Engineer: How does a small helical binder grip a surface where acidic and basic side chains crowd around a little exposed hydrocarbon? That is the problem on this GYD domain-containing protein from the Terrabacteria group.

The target sequence is MPIYLMLTTLTGKGVQTLKSNPGRLREVNRDVEELGAHVLHQWASLGAYDFVNVVEAPDDLTIARVSVALGARGSAKIESLPLVEVDALLQSLEG

The starting binder is SDEELAAEYAGDEPDDDLEADVRLNIRIIRQNIADSRRKLAATGGSGPEGRKYARLLRRLRRNLRKSRRRLRAVRRANEAARAAQ

This is the structural model for those sequences.
Amino acid sequence: MPIYLMLTTLTGKGVQTLKSNPGRLREVNRDVEELGAHVLHQWASLGAYDFVNVVEAPDDLTIARVSVALGARGSAKIESLPLVEVDALLQSLEG
Amino acid sequence: SDEELAAEYAGDEPDDDLEADVRLNIRIIRQNIADSRRKLAATGGSGPEGRKYARLLRRLRRNLRKSRRRLRAVRRANEAARAAQ
């Protein structure tokens, strides 16, 4: 199943929501699972992004729908990168 | 249970943003179901791709039921919070 890197930056609203109700992150994770994606790894990060997730999903459209659902709240901006295993890429070039 | 889930959302203030978020989830899951049904039909309902979409549809239908339970629980908690104000 395809793997994606999801990079999240909280908006000012998102920071306030997390500060006043930290349990809201649990609800976000439920939303992602219910929308058909599965979080394999999750980190809070330092620097340009606030959360980093490695996510499994059946296709790009599923990831796009997750991103719309989360972004529509005004709490976060999400950048998603499809990932390809390096060994698979190398094998395809060695043909 | 529905009762355990409703207790999870009990609070002093209604959370209209959470309620709207769960409603949006339900809309998106229904769209995913519709798209997956079309993809399953395009495979003829068989083979590796047919089995993939059949499994996905079962998962999406289960998730729709879970999201509908969440919505009922959140709505009940919000109604109770408004009544207490």

Analyst: The binder's second helix lays nonpolar side chains against the target's Leu35 and Ala69, while polar groups along the binder meet the surrounding charges. All structures and outcomes here are computed, and none has been checked by experiment.

Engineer: What does N32S do in the second helix?

Analyst: It ranks higher and becomes the baseline. Like asparagine, serine hydrogen-bonds to the target's Arg65 and rests against it, so the smaller polar group seems sufficient. Elsewhere, binder Leu18 gains contact with target Arg24, and binder Asn25 loses a hydrogen bond to target Asp31, though one to that residue's backbone is present.

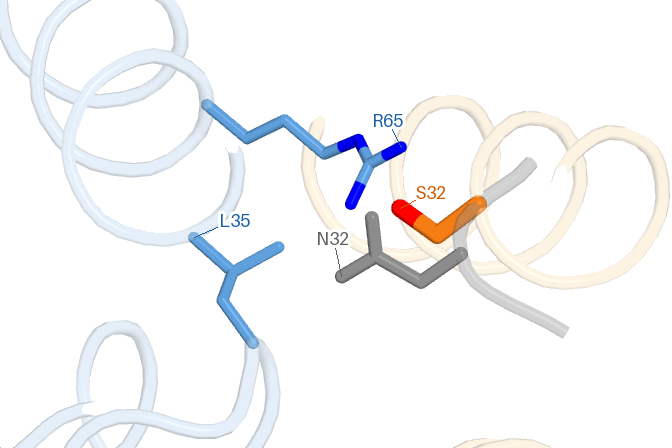
N32S beside target Leu35 and Arg65, with the old side chain gray, the new one orange and target residues blue. Dashes in these pictures mark polar contacts in a single prediction; some don't hold up in repeat predictions, and the text doesn't count them.

Engineer: And K66N, in the third helix?

Analyst: The modelled interface deteriorates. Both lysine and asparagine only graze the target's Glu34. Losing a positive charge near that acid may matter, but the contacts show no clear cause.

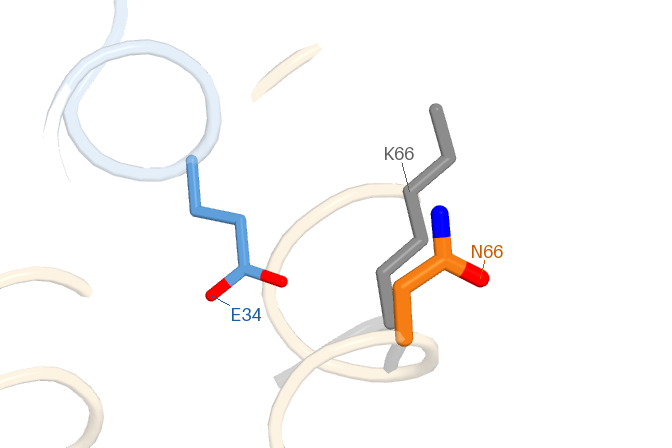
K66N near target Glu34.

Engineer: How does L18M fare, early in the second helix?

Analyst: It ranks lower. Methionine lies against the target's Arg24 and Glu27 just as leucine does. Perhaps leucine's compact, branched shape fits their hydrocarbon stems better.

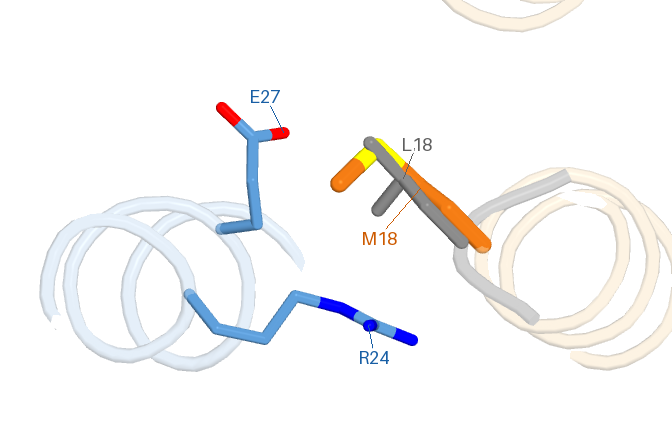
L18M with target Arg24 and Glu27.

Engineer: What about S67P, in the third helix?

Analyst: That candidate ranks far lower, with no reliable binding arrangement predicted. Binder Ser67 hydrogen-bonds to target Glu34. Proline lacks the hydroxyl and also tends to disrupt helices, and either could be responsible.

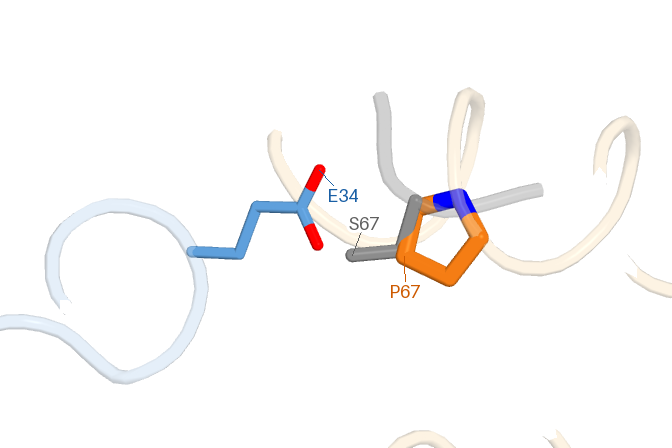
S67P near target Glu34.

Engineer: What happens with L18H?

Analyst: The modelled interface deteriorates. Histidine still meets target Arg24 and Glu27, but binder Asn25 loses its hydrogen bond to the backbone of target Asp31. Binder Arg70 also leaves the like charge of target Arg30, evidently without compensating. A polar ring may be a poor substitute for leucine's shape.

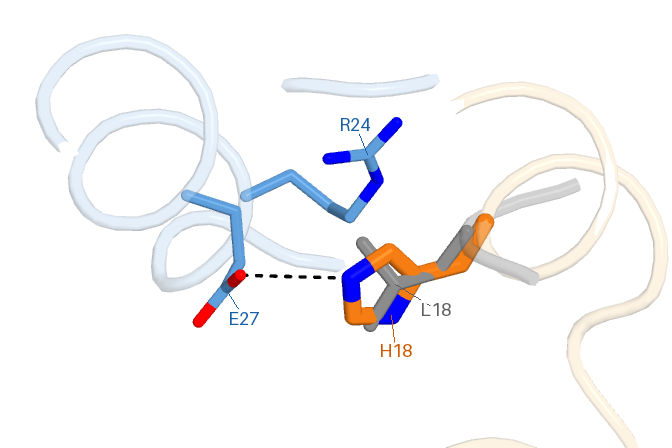
L18H with target Arg24 and Glu27.

Engineer: Take L5Y/E8D/L18I/I29R, across the first two helices.

Analyst: It ranks far lower, and its placement becomes uncertain. In the baseline, binder Leu5 brushes target Arg30, and binder Glu8 forms a salt bridge with it. Binder Leu18 covers target Arg24 and Glu27, and binder Ile29 sits against target Glu34 and Leu35. Shortening the acid or putting a charge beside Leu35 could hurt, but no single mutation can be blamed.

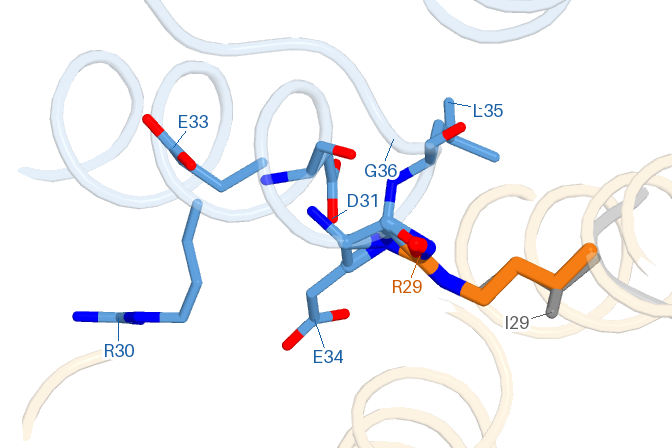
I29R amid target Arg30, Asp31, Glu33, Glu34, Leu35 and Gly36.

Engineer: And K66H?

Analyst: This ranks lower. Histidine, like lysine, hardly reaches target Glu34. Binder Asp35 gains packing against target Arg65, and binder Glu8 escapes the like charge of target Glu27, so the contacts don't explain the drop. Mostly neutral histidine, like asparagine, may lack a useful attraction that lysine supplies.

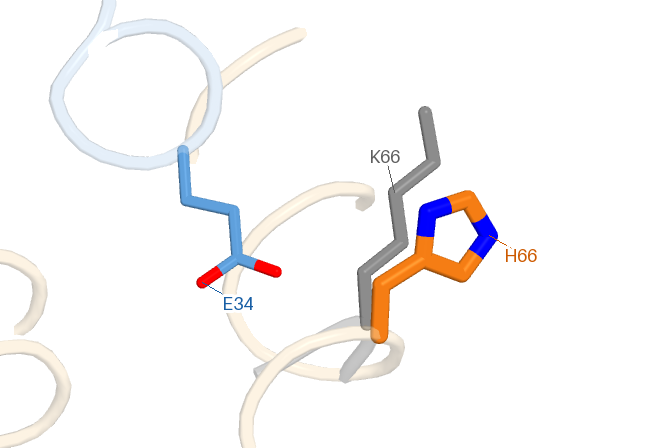
K66H near target Glu34.

Engineer: What does V22I do in the second helix?

Analyst: The ranking is about unchanged, so the baseline stays. Valine has no consistent contact with the target, and isoleucine's extra carbon only skims target Asp31.

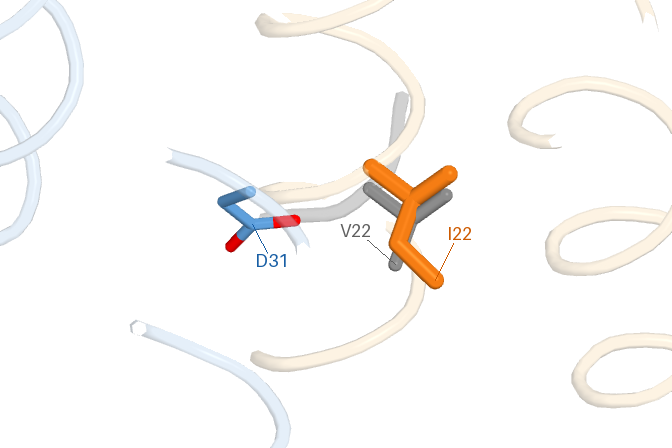
V22I near target Asp31.

Engineer: How about N25Y, in the same helix?

Analyst: The modelled interface deteriorates sharply, leaving no dependable pose. Binder Asn25 nestles against target Asp31 and Leu35 and hydrogen-bonds to the Asp31 backbone. A tyrosine ring is probably too bulky to reproduce that fit.

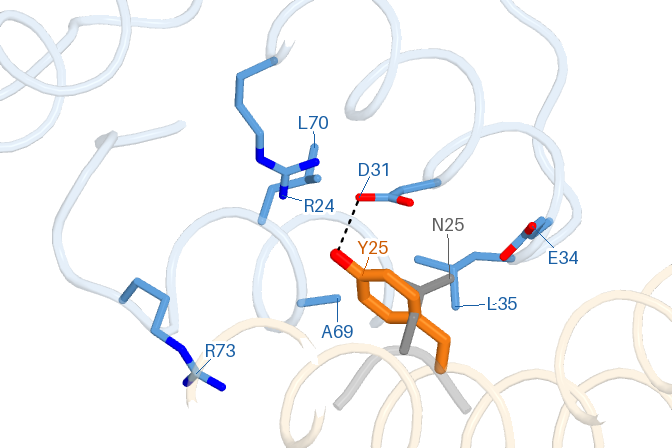
N25Y amid target Arg24, Asp31, Glu34, Leu35, Ala69, Leu70 and Arg73.

Engineer: And L5A, in the first helix?

Analyst: It ranks far lower, with no trustworthy placement. Binder Leu5 makes only glancing contact with target Arg30, too little to explain this. It might instead help hold the binder's first helix in position.

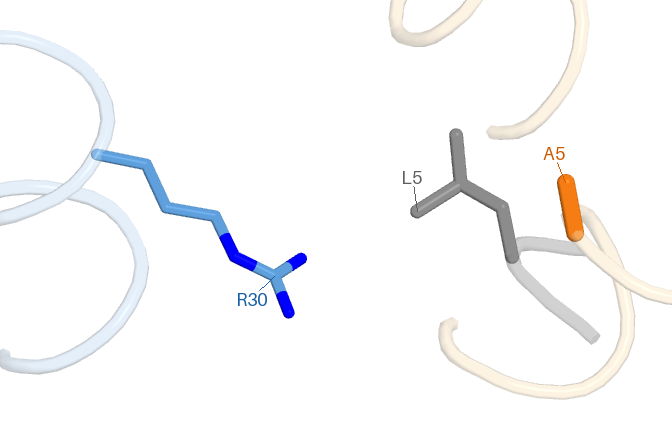
L5A laid onto the earlier design's pose, near target Arg30.

Engineer: What comes of I28L, midway along the second helix?

Analyst: A much lower ranking. Isoleucine contacts the target's Leu35, Arg65 and Ala69, whereas leucine misses Arg65. Binder Tyr9 loses its packing against target Glu27, and binder Leu18 loses both Arg24 and Glu27. New contacts join binder Lys39, Arg59 and Leu60 to target Asp59, Gly36 and Leu35, respectively. This suggests that moving one branch of a side chain tilts the whole binder.

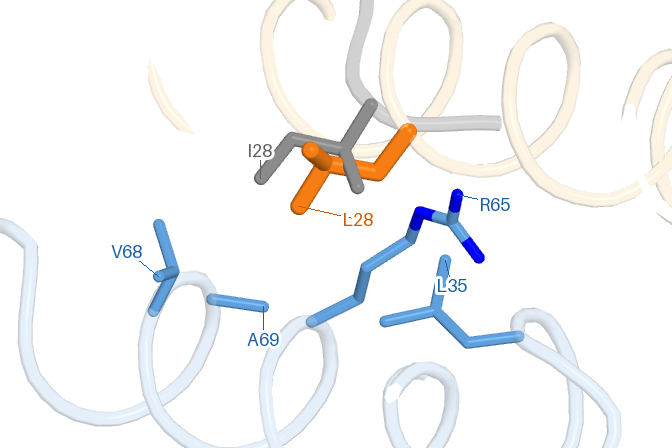
I28L with target Leu35, Arg65, Val68 and Ala69.

Engineer: What about E8D/Y9A/L18Y/S32I?

Analyst: The modelled interface deteriorates greatly, and the binder has no well-defined position. Alanine cannot make binder Tyr9's hydrogen bonds to target Glu27 and Arg30, nor isoleucine binder Ser32's bond to target Arg65. The acid facing target Arg30 also shortens, and a large ring replaces binder Leu18. Their separate effects are unknown.

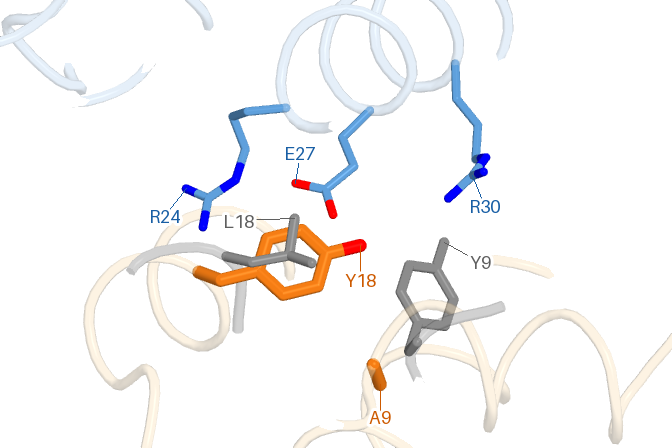
L18Y and Y9A with target Arg24, Glu27 and Arg30.

Engineer: How does N25D fare?

Analyst: It ranks far lower, without a credible bound arrangement. Aspartate is about asparagine's size, but lacks the amide donor for the target's Asp31 backbone and brings negative charge beside that acid. Together with tyrosine, it suggests this position needs both small size and a neutral donor.

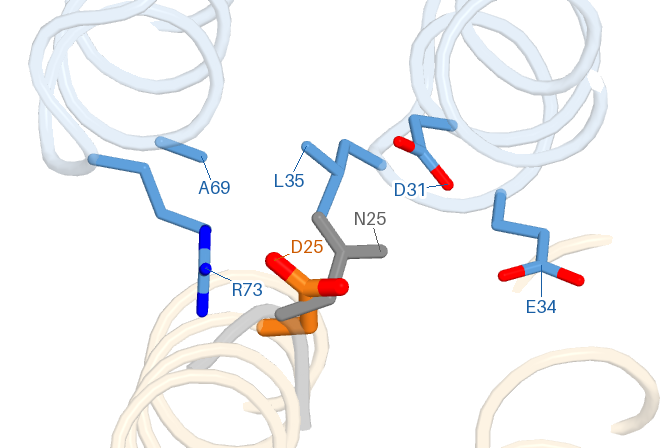
N25D amid target Asp31, Glu34, Leu35, Ala69 and Arg73.

Engineer: And L18F?

Analyst: The modelled interface deteriorates severely, and the pose is unresolved. Phenylalanine is nonpolar, yet apparently cannot take leucine's place against target Arg24 and Glu27. With methionine and histidine also ranking lower, shape seems to matter beyond hydrophobicity.

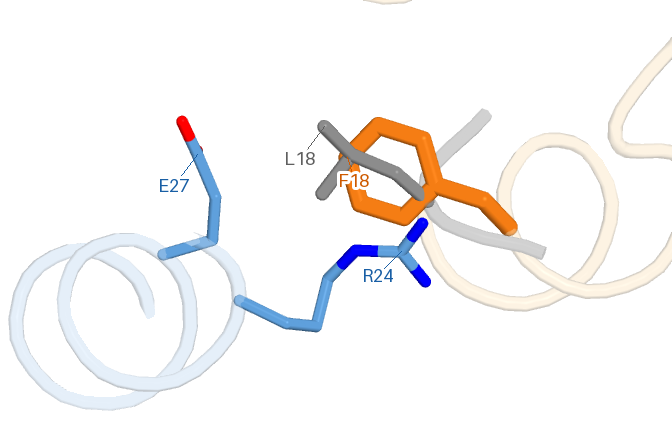
L18F with target Arg24 and Glu27.

Engineer: What does L56I do in the third helix?

Analyst: This candidate ranks higher and is the new baseline. Leucine only brushes Pro58 in a target loop, while isoleucine settles against it. Binder Lys52 gains packing and a salt bridge with target Asp59, although binder Lys39 approaches the like charge of target Arg65. Isoleucine's branching plausibly seats this helix closer to the loop.

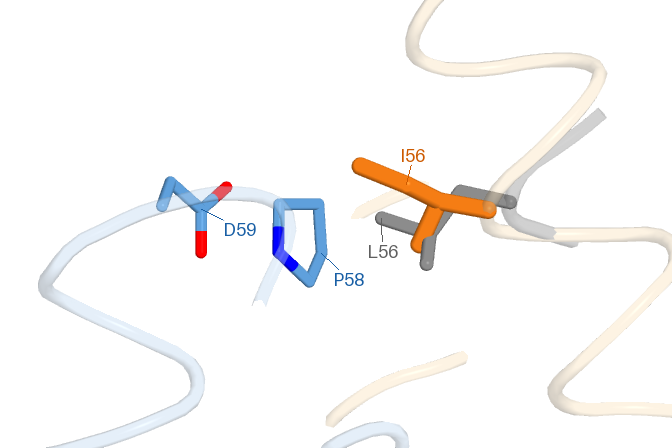
L56I beside target Pro58 and Asp59.

Engineer: And R59D, further along that helix?

Analyst: The modelled interface improves, and the mutation is carried forward. The binder's arginine forms a salt bridge with target Glu33, whereas the aspartate makes no lasting target contact, so the contacts don't account for the gain. Easing repulsion within this arginine-rich binder helix is one possibility.

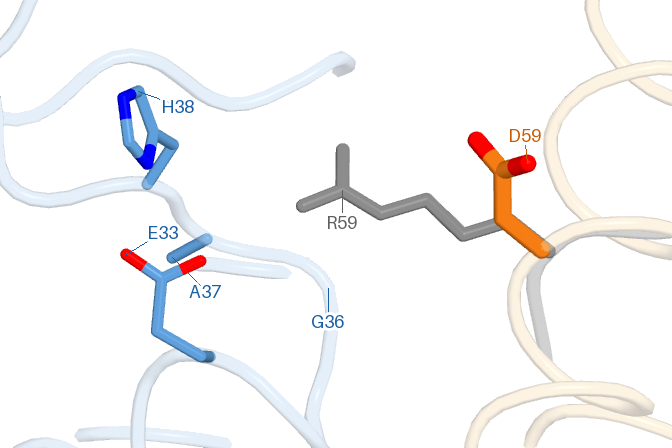
R59D near target Glu33, Gly36, Ala37 and His38.

Engineer: What about A6E/V22I/T43S/V74I, spread over all three helices?

Analyst: It ranks higher and becomes the baseline. Binder Ile22 skims target Asp31, and the other mutated positions have no regular target contact before or after. Binder Glu8 gains a salt bridge to target Arg26, while binder Tyr9 loses its hydrogen bond to target Arg30. V22I alone is about neutral on an earlier baseline, and no individual mutation can be credited here.

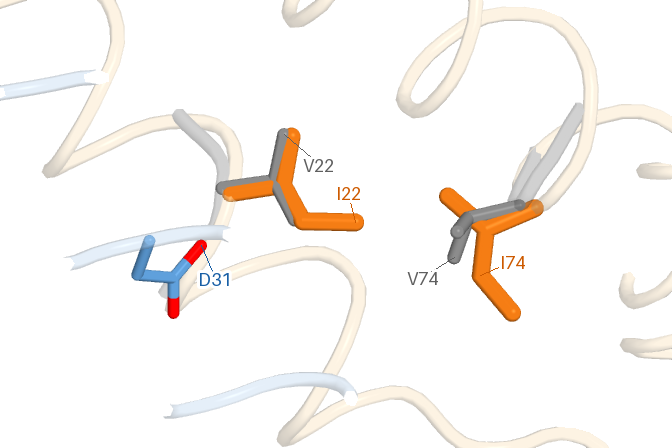
V22I and V74I, with target Asp31.

Engineer: Which design is best overall?

Analyst: That last candidate, carrying A6E/V22I/N32S/T43S/L56I/R59D/V74I. It ranks far higher than the start, with a confidently predicted interface.

Its sequence is SDEELEAEYAGDEPDDDLEADIRLNIRIIRQSIADSRRKLAASGGSGPEGRKYARILRDLRRNLRKSRRRLRAIRRANEAARAAQ

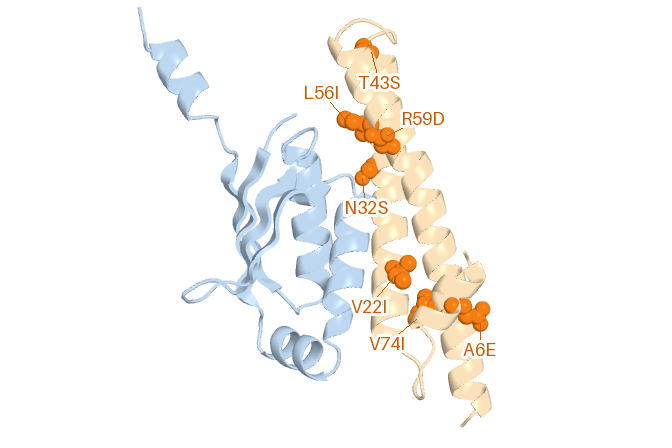
The final complex, with the target pale blue, the binder pale orange and side chains that differ from the start as orange spheres.

Engineer: So what does this target want from a binder?

Analyst: The predictions favor closely fitted aliphatic side chains: binder Leu18 against target Arg24 and Glu27, Ile28 and Ile29 around target Leu35, and Ile56 against target Pro58. They favor small, neutral hydrogen-bonding groups at binder Asn25, Ser32 and Ser67, facing target Asp31, Arg65 and Glu34, respectively.

Around these, the best model matches charges. Binder Glu8, Asp15, Asp21 and Asp35 meet target arginines, binder Lys52 meets target Asp59, and binder Arg70 meets target Glu27, Asp31 and Glu34. Binder Tyr9 adds a hydrogen bond to target Glu27.

On the binder, the predictions also favor keeping Leu5 and Lys66, and avoiding rings or methionine at 18, bulk or negative charge at 25, leucine at 28 and proline at 67. A salt bridge is not automatically worth keeping, and leucine and isoleucine are not interchangeable here.